# A nanobody on the strands of trigger factor

The starting design was a nanobody set against trigger factor from Pseudomonadota, possibly just one domain of that protein.

Target sequence: MNAQHPVPPARKLADFEGHWSLTRDIVHENGPPAFFEGEAHWTPQGDNLAYLEAGLLTVKGLAPIQGERRYLWGPDLTVYFEDGRVFHHVPARGGPVSHWCDPDQYDGRYDFTHWPSFEVEWQVSGPRKAYRMTSTYRRV

Starting nanobody: QVQLVESGGGLVQAGGSLRLSCAASGSTISRHSVGWYRQAPGKQRELVAAIFLSGRIIYADSVKGRFTLSRDNAKNTVYLQMNSLKPEDTAVYYCNVILLRNYWGQGTQVTVSS

Here is the predicted structure of the unmutated complex.
Amino acid sequence: MNAQHPVPPARKLADFEGHWSLTRDIVHENGPPAFFEGEAHWTPQGDNLAYLEAGLLTVKGLAPIQGERRYLWGPDLTVYFEDGRVFHHVPARGGPVSHWCDPDQYDGRYDFTHWPSFEVEWQVSGPRKAYRMTSTYRRV
Amino acid sequence: QVQLVESGGGLVQAGGSLRLSCAASGSTISRHSVGWYRQAPGKQRELVAAIFLSGRIIYADSVKGRFTLSRDNAKNTVYLQMNSLKPEDTAVYYCNVILLRNYWGQGTQVTVSS
């Protein structure tokens, strides 16, 4: 066990504001891997930041698909879907998160140890699928 | 805020070549992922090619091997070199940053005759 690395600083909402490059590797247990590449913005909206990501998903043998996702991030690092329901709470120093979306379990992890670059991993486990997504954000 | 202007379209015979330009102002082109799109009459706009911040490039299957996308940072411009043109490539061509998909310029018309 090596615990010599310092504890990462607590992130504040303002740390995310701005323009980021985004890559996402998607590994399915029972399907072809997929790769998403694009950009993400956190933009002021009242006391919150509006999150927008947009990019292109590629799967070998298929035409690229444009995709986007939108969330709202609050000052306490709670992430909301567009309709205002809670998605999850981001640990200010990084670490695990979870979300139950019946019948699927979403287990995530934020890694801020290489700030201003950071990673978010989600593992999705359900009766019909299991996959892992690893997203990497870098400031533009 | 980046602004993109398309140019370089025209009328060309099948088998010919054109180079389209996507010139940026208001920001440096290399700070944005840029896509070329096309829309033929009566059809939906479709992606032709894209270059990402990483420099990675992707192409629609219908143009692979015939079209080449490049970025010239000194000229603040992304180019789409179109070779071996077919009548099916006839369309208005647009460039856009991937994140700002609600801004579309006038595009540049490419017409490929038989």

Every structure and binding outcome described here was predicted by computation, and none was measured. Residues are numbered sequentially along each chain, without an antibody numbering scheme.

The nanobody lay across a surface made mostly of strands. In its first binding loop, CDR1, Arg31 rested on the target's Val140, and Ser33 hydrogen-bonded to the target's Glu39 through both backbone and side chain. CDR2 gathered around the target's Glu37, with Phe52 lying against it, Ser54 hydrogen-bonding to it and Arg56 forming a salt bridge. Nearby, Leu53 met the target's Ser21 and Glu39.

The nanobody's Leu47 and Ile58 covered a nonpolar patch formed by the target's Leu56 and Pro64, and its framework Tyr37 hydrogen-bonded to the target's Gln66. From CDR3, Ile98 touched the target's Gly55 and Leu56, Leu99 its His41 and Ala54, and Arg101 its Gln66.

Each mutant carried replacements in the nanobody and was compared with the current lead, the best design up to that point.

## CDR2 and CDR3 across the strands

The first mutant combined Phe52Leu with Leu99Phe and was predicted to diminish binding. The smaller leucine at position 52 still met the target's Glu37 but no longer reached its Leu56, and the nanobody's Leu47 lost the target's Pro64. Phe99 added the target's Glu39 to the existing contacts with His41 and Ala54. Thinner coverage of the nonpolar patch may have cost something, but the pair's effects could not be separated. The starting design remained the current lead.

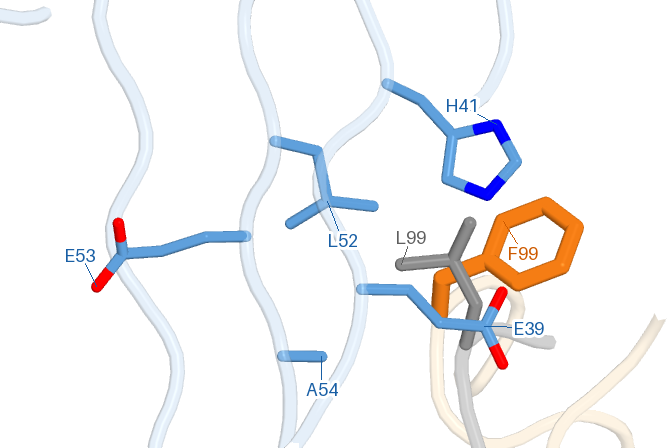
Leu99Phe beside the target's Glu39, His41 and Ala54, with the old side chain gray, the new one orange and target residues blue. In every panel, a dashed line is a polar contact in that particular model; a bond that most other predictions lack is treated as absent in the text.

Phe52Leu, Leu99Ile and Arg101Lys together were predicted to be advantageous. Ile99 spread over the target's Glu39, Ala40, His41, Leu52, Glu53 and Ala54, and the neighboring Leu100 also reached the target's Leu52. There were losses too: Lys101 gave up the target's Gln66, and the nanobody's Leu52, Leu47 and Ile98 all had less hold on the region around the nonpolar patch. The broader fit at position 99 plausibly outweighed them, though this mutant alone could not show it. All three replacements were carried into the new lead.

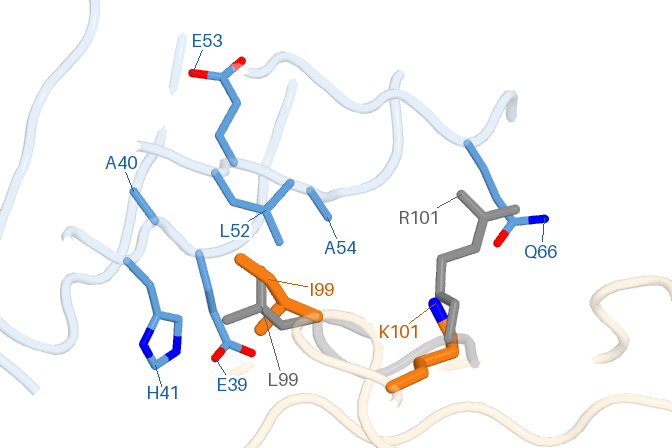
Leu99Ile and Arg101Lys, shown with target residues including Glu39, His41, Ala54 and Gln66.

A severely damaging result was predicted for Leu52Asn, Ile99Gln and Leu100Val. The mutant had no reliable placement on the target, so its contacts could not be read. It put polar amides where hydrocarbon side chains had lain against the target's Glu37 and the stretch around His41, and it shortened position 100. Burying an amide is costly unless it finds hydrogen-bond partners, which was one possible explanation. The lead was unchanged.

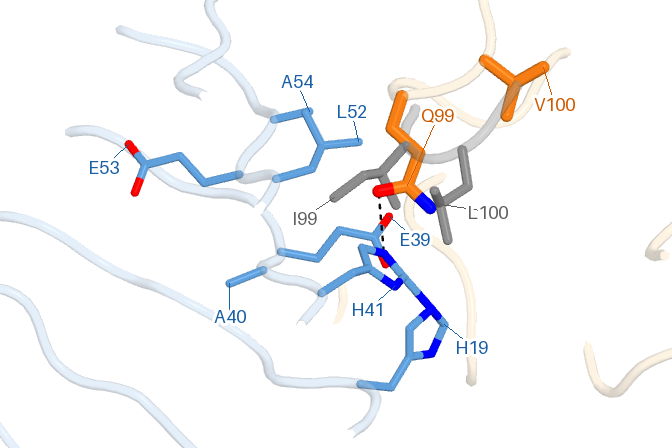
Ile99Gln and Leu100Val near the target's Glu39, His41, Leu52 and Ala54.

## Around the target's Glu37 and Glu39

Arg56Lys, made alone, was predicted to diminish binding. In the current lead, this CDR2 arginine lay against the target's Phe35 and Thr58, formed a salt bridge with Glu37 and hydrogen-bonded to Thr58. Lysine only grazed those residues, and the nanobody's Leu100 also slipped off the target's Leu52. Because the charge was preserved, the result suggested that shape mattered: arginine's flat guanidinium group can rest on an aromatic ring while donating hydrogen bonds in several directions. Arg56 was kept.

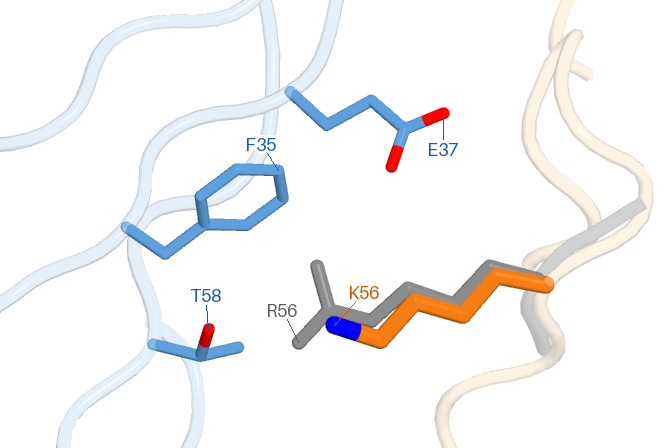
Arg56Lys with the target's Phe35, Glu37 and Thr58.

The next mutant carried His32Ile, Arg56Glu and Ile98Arg, and predicted binding fell sharply. No dependable complex emerged. Glutamate at position 56 would have faced the target's Glu37, turning attraction into repulsion. His32 in CDR1 had only brushed the target's Glu39, and Ile98 had sat loosely over its Gly38, Glu39, Ala54 and Gly55. The charge reversal was a natural suspect, but a long, charged side chain at position 98 could also have contributed. None of these was kept.

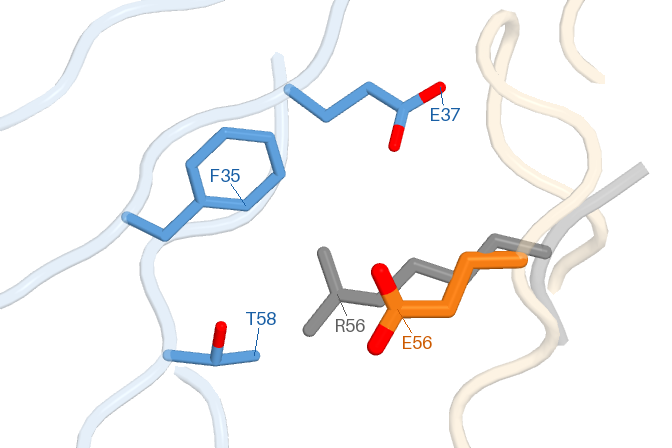
Arg56Glu, laid onto the earlier design's pose, with the target's Phe35, Glu37 and Thr58.

Pairing Ser33Pro with Ile98Asn was predicted to be very damaging, and the nanobody's position on the target again became uncertain. Proline has neither a hydroxyl nor a backbone NH, so it could not have reproduced the way Ser33 held the target's Glu39. It might also have distorted the end of CDR1. Asparagine meanwhile made the lightly engaged position 98 polar. Either could have mattered, and the current lead stood.

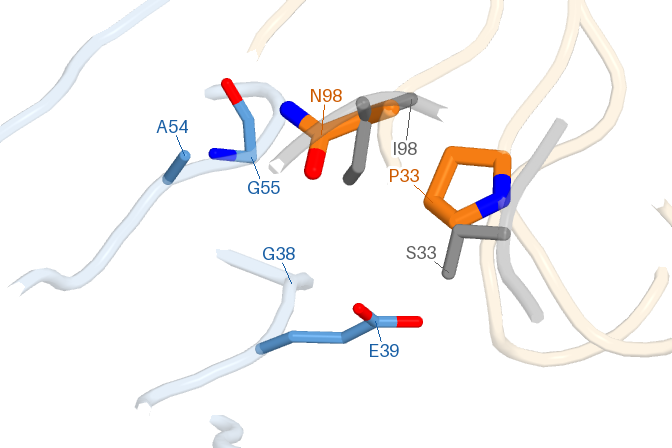
Ile98Asn and Ser33Pro beside the target's Gly38, Glu39, Ala54 and Gly55.

## Position 99 and the CDR2 loop

Ile99Leu restored the starting residue and was predicted to diminish binding. Leucine kept most of isoleucine's contacts but lost the target's Ala54, which the nanobody's Ile98 picked up instead. The two side chains are isomers, with isoleucine branching closer to the backbone, so the difference probably lay in local fit. This single replacement supported the idea that Ile99 had contributed to the earlier gain, and isoleucine stayed.

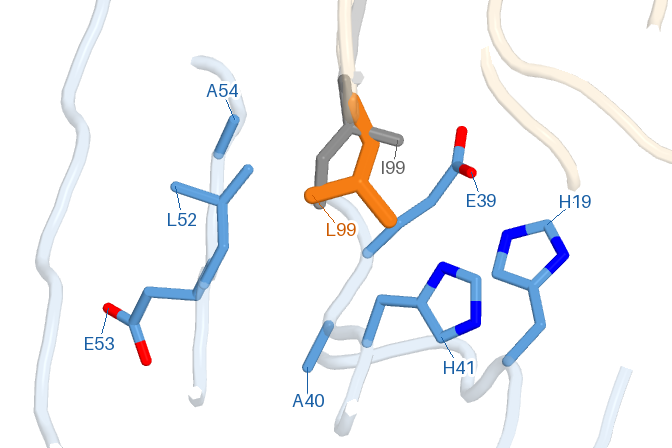
Ile99Leu among the target's Glu39, Ala40, His41, Leu52, Glu53 and Ala54.

For Leu52Asp, Ser54Ala and Ile99Pro, the prediction was a large loss of binding. The model found no convincing way to seat this mutant. Aspartate brought a negative charge to a position that had touched the target's Glu37, while alanine removed the hydroxyl that had bonded to that same glutamate. Proline shortened the side chain at position 99 and constrained the CDR3 backbone. Each was a plausible liability, and all were discarded.

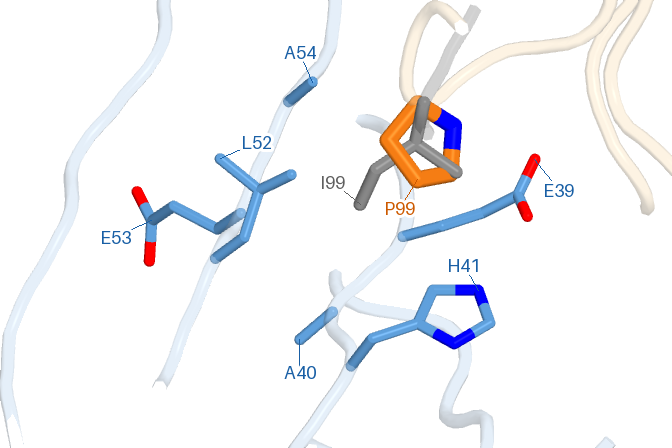
Ile99Pro, laid onto the earlier design's pose, near the target's Glu39, His41, Leu52 and Ala54.

Leu53Thr, Tyr59Leu and Ile98Leu were together predicted to be strongly damaging. The shorter Thr53 kept the target's Glu39 but lost its Ser21. At the end of CDR2, Leu59 skimmed the target's Pro64 much as tyrosine had, and Leu98 gained a contact with the target's Leu56. These modest shifts did not explain so large a drop. The lead remained as it was.

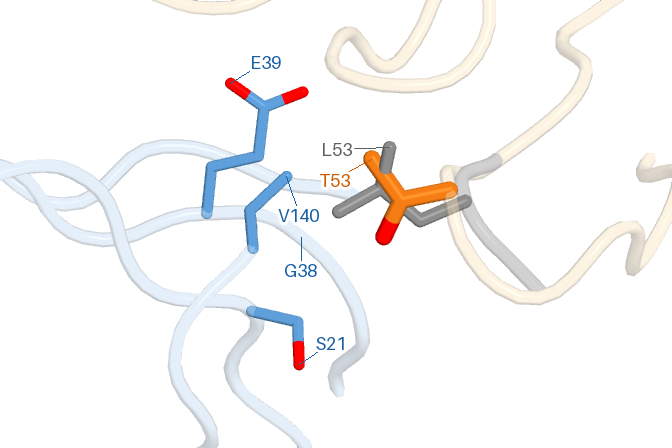
Leu53Thr with the target's Ser21, Gly38, Glu39 and Val140.

Changing the same positions through Leu53Arg, Tyr59Phe and Ile98His was also predicted to diminish binding greatly. This time no trustworthy arrangement was obtained. Arginine might have seemed a good partner for the target's Glu39, but a salt bridge needs suitable geometry, and the site occupied by Leu53 may have suited a compact nonpolar group. With Tyr59 losing its hydroxyl and position 98 becoming more polar, the cause stayed open. The mutant was dropped.

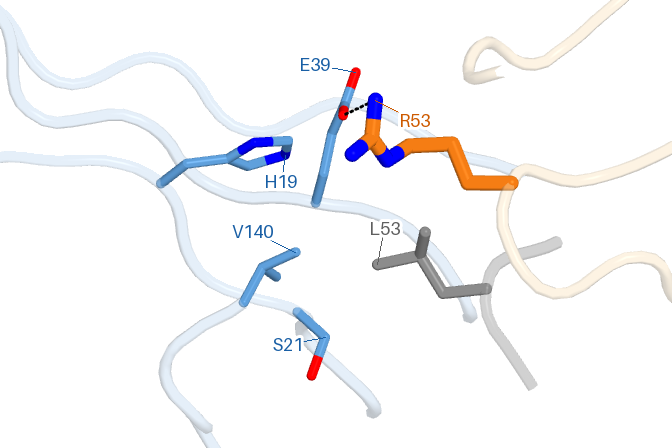
Leu53Arg near the target's His19, Ser21, Glu39 and Val140.

On its own, Ile99Tyr was predicted to boost binding. Tyrosine touched less of the target than isoleucine had, concentrating on Glu39 and His41, and the nanobody's Leu100 left the target's Leu52. In CDR1, however, the backbone of Arg31 gained a hydrogen bond to the target's His19, and Ser33 settled closer against its Glu39. A flat ring with a polar hydroxyl may have suited this partly polar surface, so that the quality of the fit counted for more than its extent. Tyr99 joined the current lead.

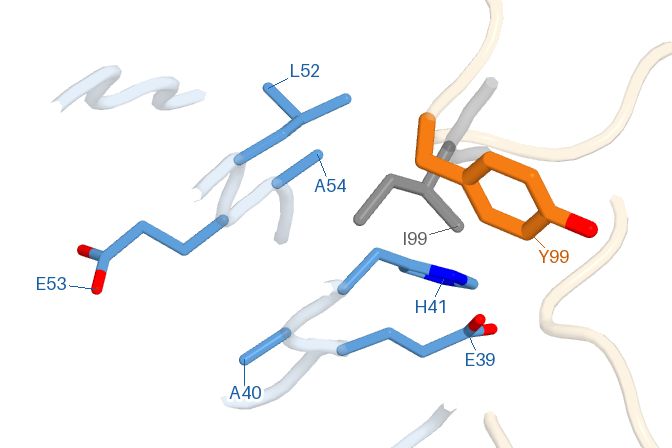
Ile99Tyr with target residues including Glu39, His41, Leu52 and Ala54.

Tyr59Ile with Tyr99Thr was predicted to be highly damaging. Ile59 lost the faint contact with the target's Pro64. Thr99 still touched the target's Glu39 and His41, though with a much smaller side chain, and Arg31 lost its bond to the target's His19. The nanobody's Lys101 gained a salt bridge to the target's Glu68, which evidently did not compensate. Losing the ring at position 99 may have hurt, but Tyr59 could also have been supporting the nanobody's own structure. Both tyrosines were retained.

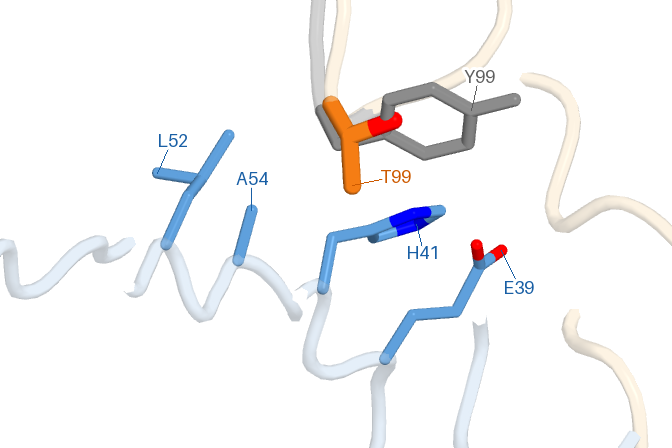
Tyr99Thr beside the target's Glu39, His41, Leu52 and Ala54.

The single replacement Ser54Arg was predicted to diminish binding. Serine had hydrogen-bonded to the target's Glu37, whereas the longer arginine lost that bond and ended up near the target's positively charged Arg138. The bond from the nanobody's Arg31 to the target's His19 disappeared as well. A lost hydrogen bond combined with charge repulsion was the likely explanation, showing that an acidic partner did not make the whole neighborhood acidic. Ser54 stayed.

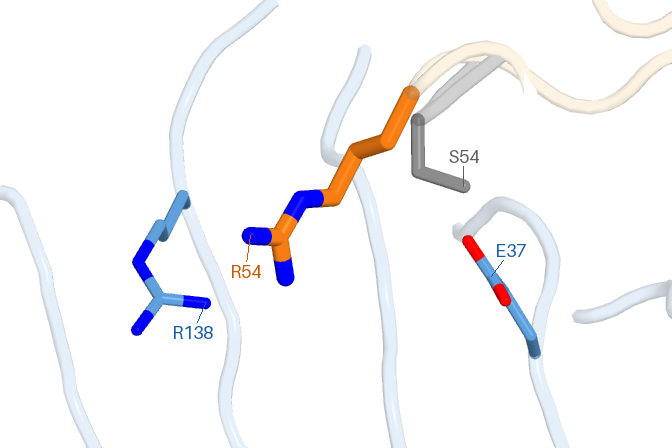
Ser54Arg with the target's Glu37 and Arg138.

## CDR3 and its flanks

Predicted binding dropped steeply with Leu53Ile, Tyr99Trp and Lys101Glu. The mutant lacked a credible binding position. Lys101 had been just within reach of the target's Glu68, so glutamate there would have brought like charges together. Tryptophan may have been too bulky beside the target's Glu39 and His41, and isoleucine changed the shape presented to its Ser21. No single cause could be assigned, and the lead held.

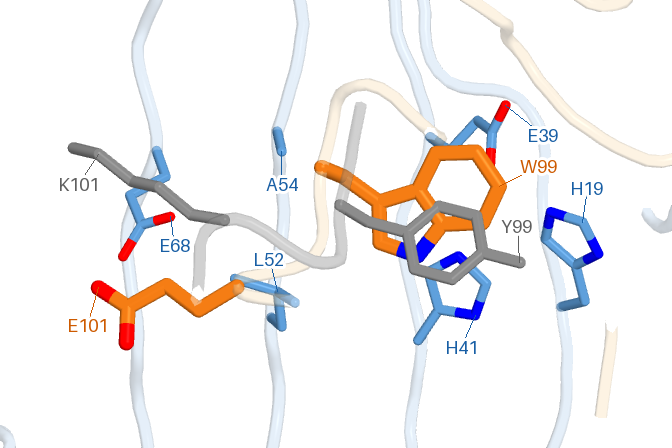
Tyr99Trp and Lys101Glu with target residues including Glu39, His41 and Glu68.

Leu100Arg together with Lys101Arg was predicted to be advantageous. Position 100 made no lasting target contact as either leucine or arginine. Arg101, the starting residue restored, lay against the target's Gln66 and formed a salt bridge with Glu68, which lysine had only grazed in the lead. The framework's Asp61 also reached the target's Ala63, while Arg31 lost its bond to the target's His19. The contacts pointed toward Arg101, although an indirect effect of Arg100 could not be excluded. Both were carried forward.

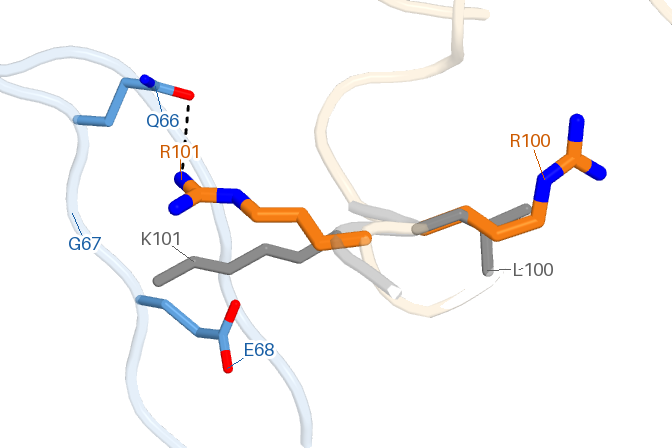
Lys101Arg and Leu100Arg beside the target's Gln66, Gly67 and Glu68.

## The interface as a whole

That mutant was the best design overall. It differed from the start by Phe52Leu, Leu99Tyr and Leu100Arg, and it was predicted to bind far better, with a confidently modelled interface.

Final nanobody: QVQLVESGGGLVQAGGSLRLSCAASGSTISRHSVGWYRQAPGKQRELVAAILLSGRIIYADSVKGRFTLSRDNAKNTVYLQMNSLKPEDTAVYYCNVIYRRNYWGQGTQVTVSS

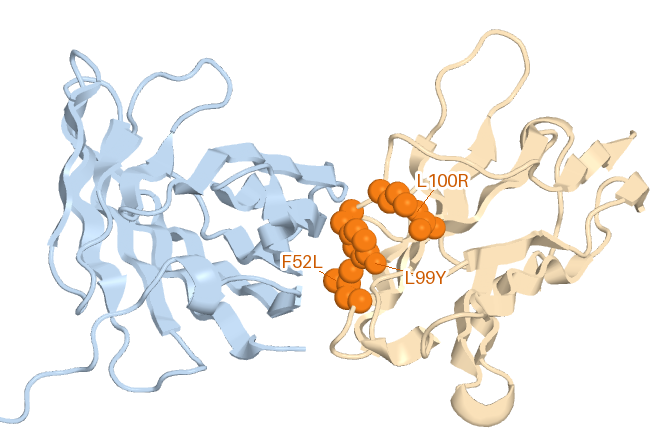
The whole final complex, with the target pale blue, the nanobody pale orange and the side chains that differ from the start as orange spheres.

The predictions favored a binder that met the target's exposed glutamates with well-placed partners. At Glu37, that meant a small hydrogen-bonding serine at nanobody position 54 and an arginine at 56 that also engaged the target's Phe35 and Thr58. The target's Glu39 was held by Ser33, and its Gln66 and Glu68 by Arg101. At position 99, against the target's Glu39 and His41, single replacements favored tyrosine over isoleucine and isoleucine over leucine.

Nonpolar side chains completed the modelled interface, with the nanobody's Leu52 on the target's Glu37, Leu53 on its Ser21 and Glu39, and Leu47 and Ile58 around its Leu56. At the edge, Arg31 held the target's Val140.

The predictions most clearly disfavored lysine at position 56 and arginine at 54, near the target's Arg138. They also argued against acidic residues at 52, 56 or 101, prolines at 33 or 99, and disturbing Leu53, Tyr59 or Ile98, although those warnings came only from mutants with several replacements at once.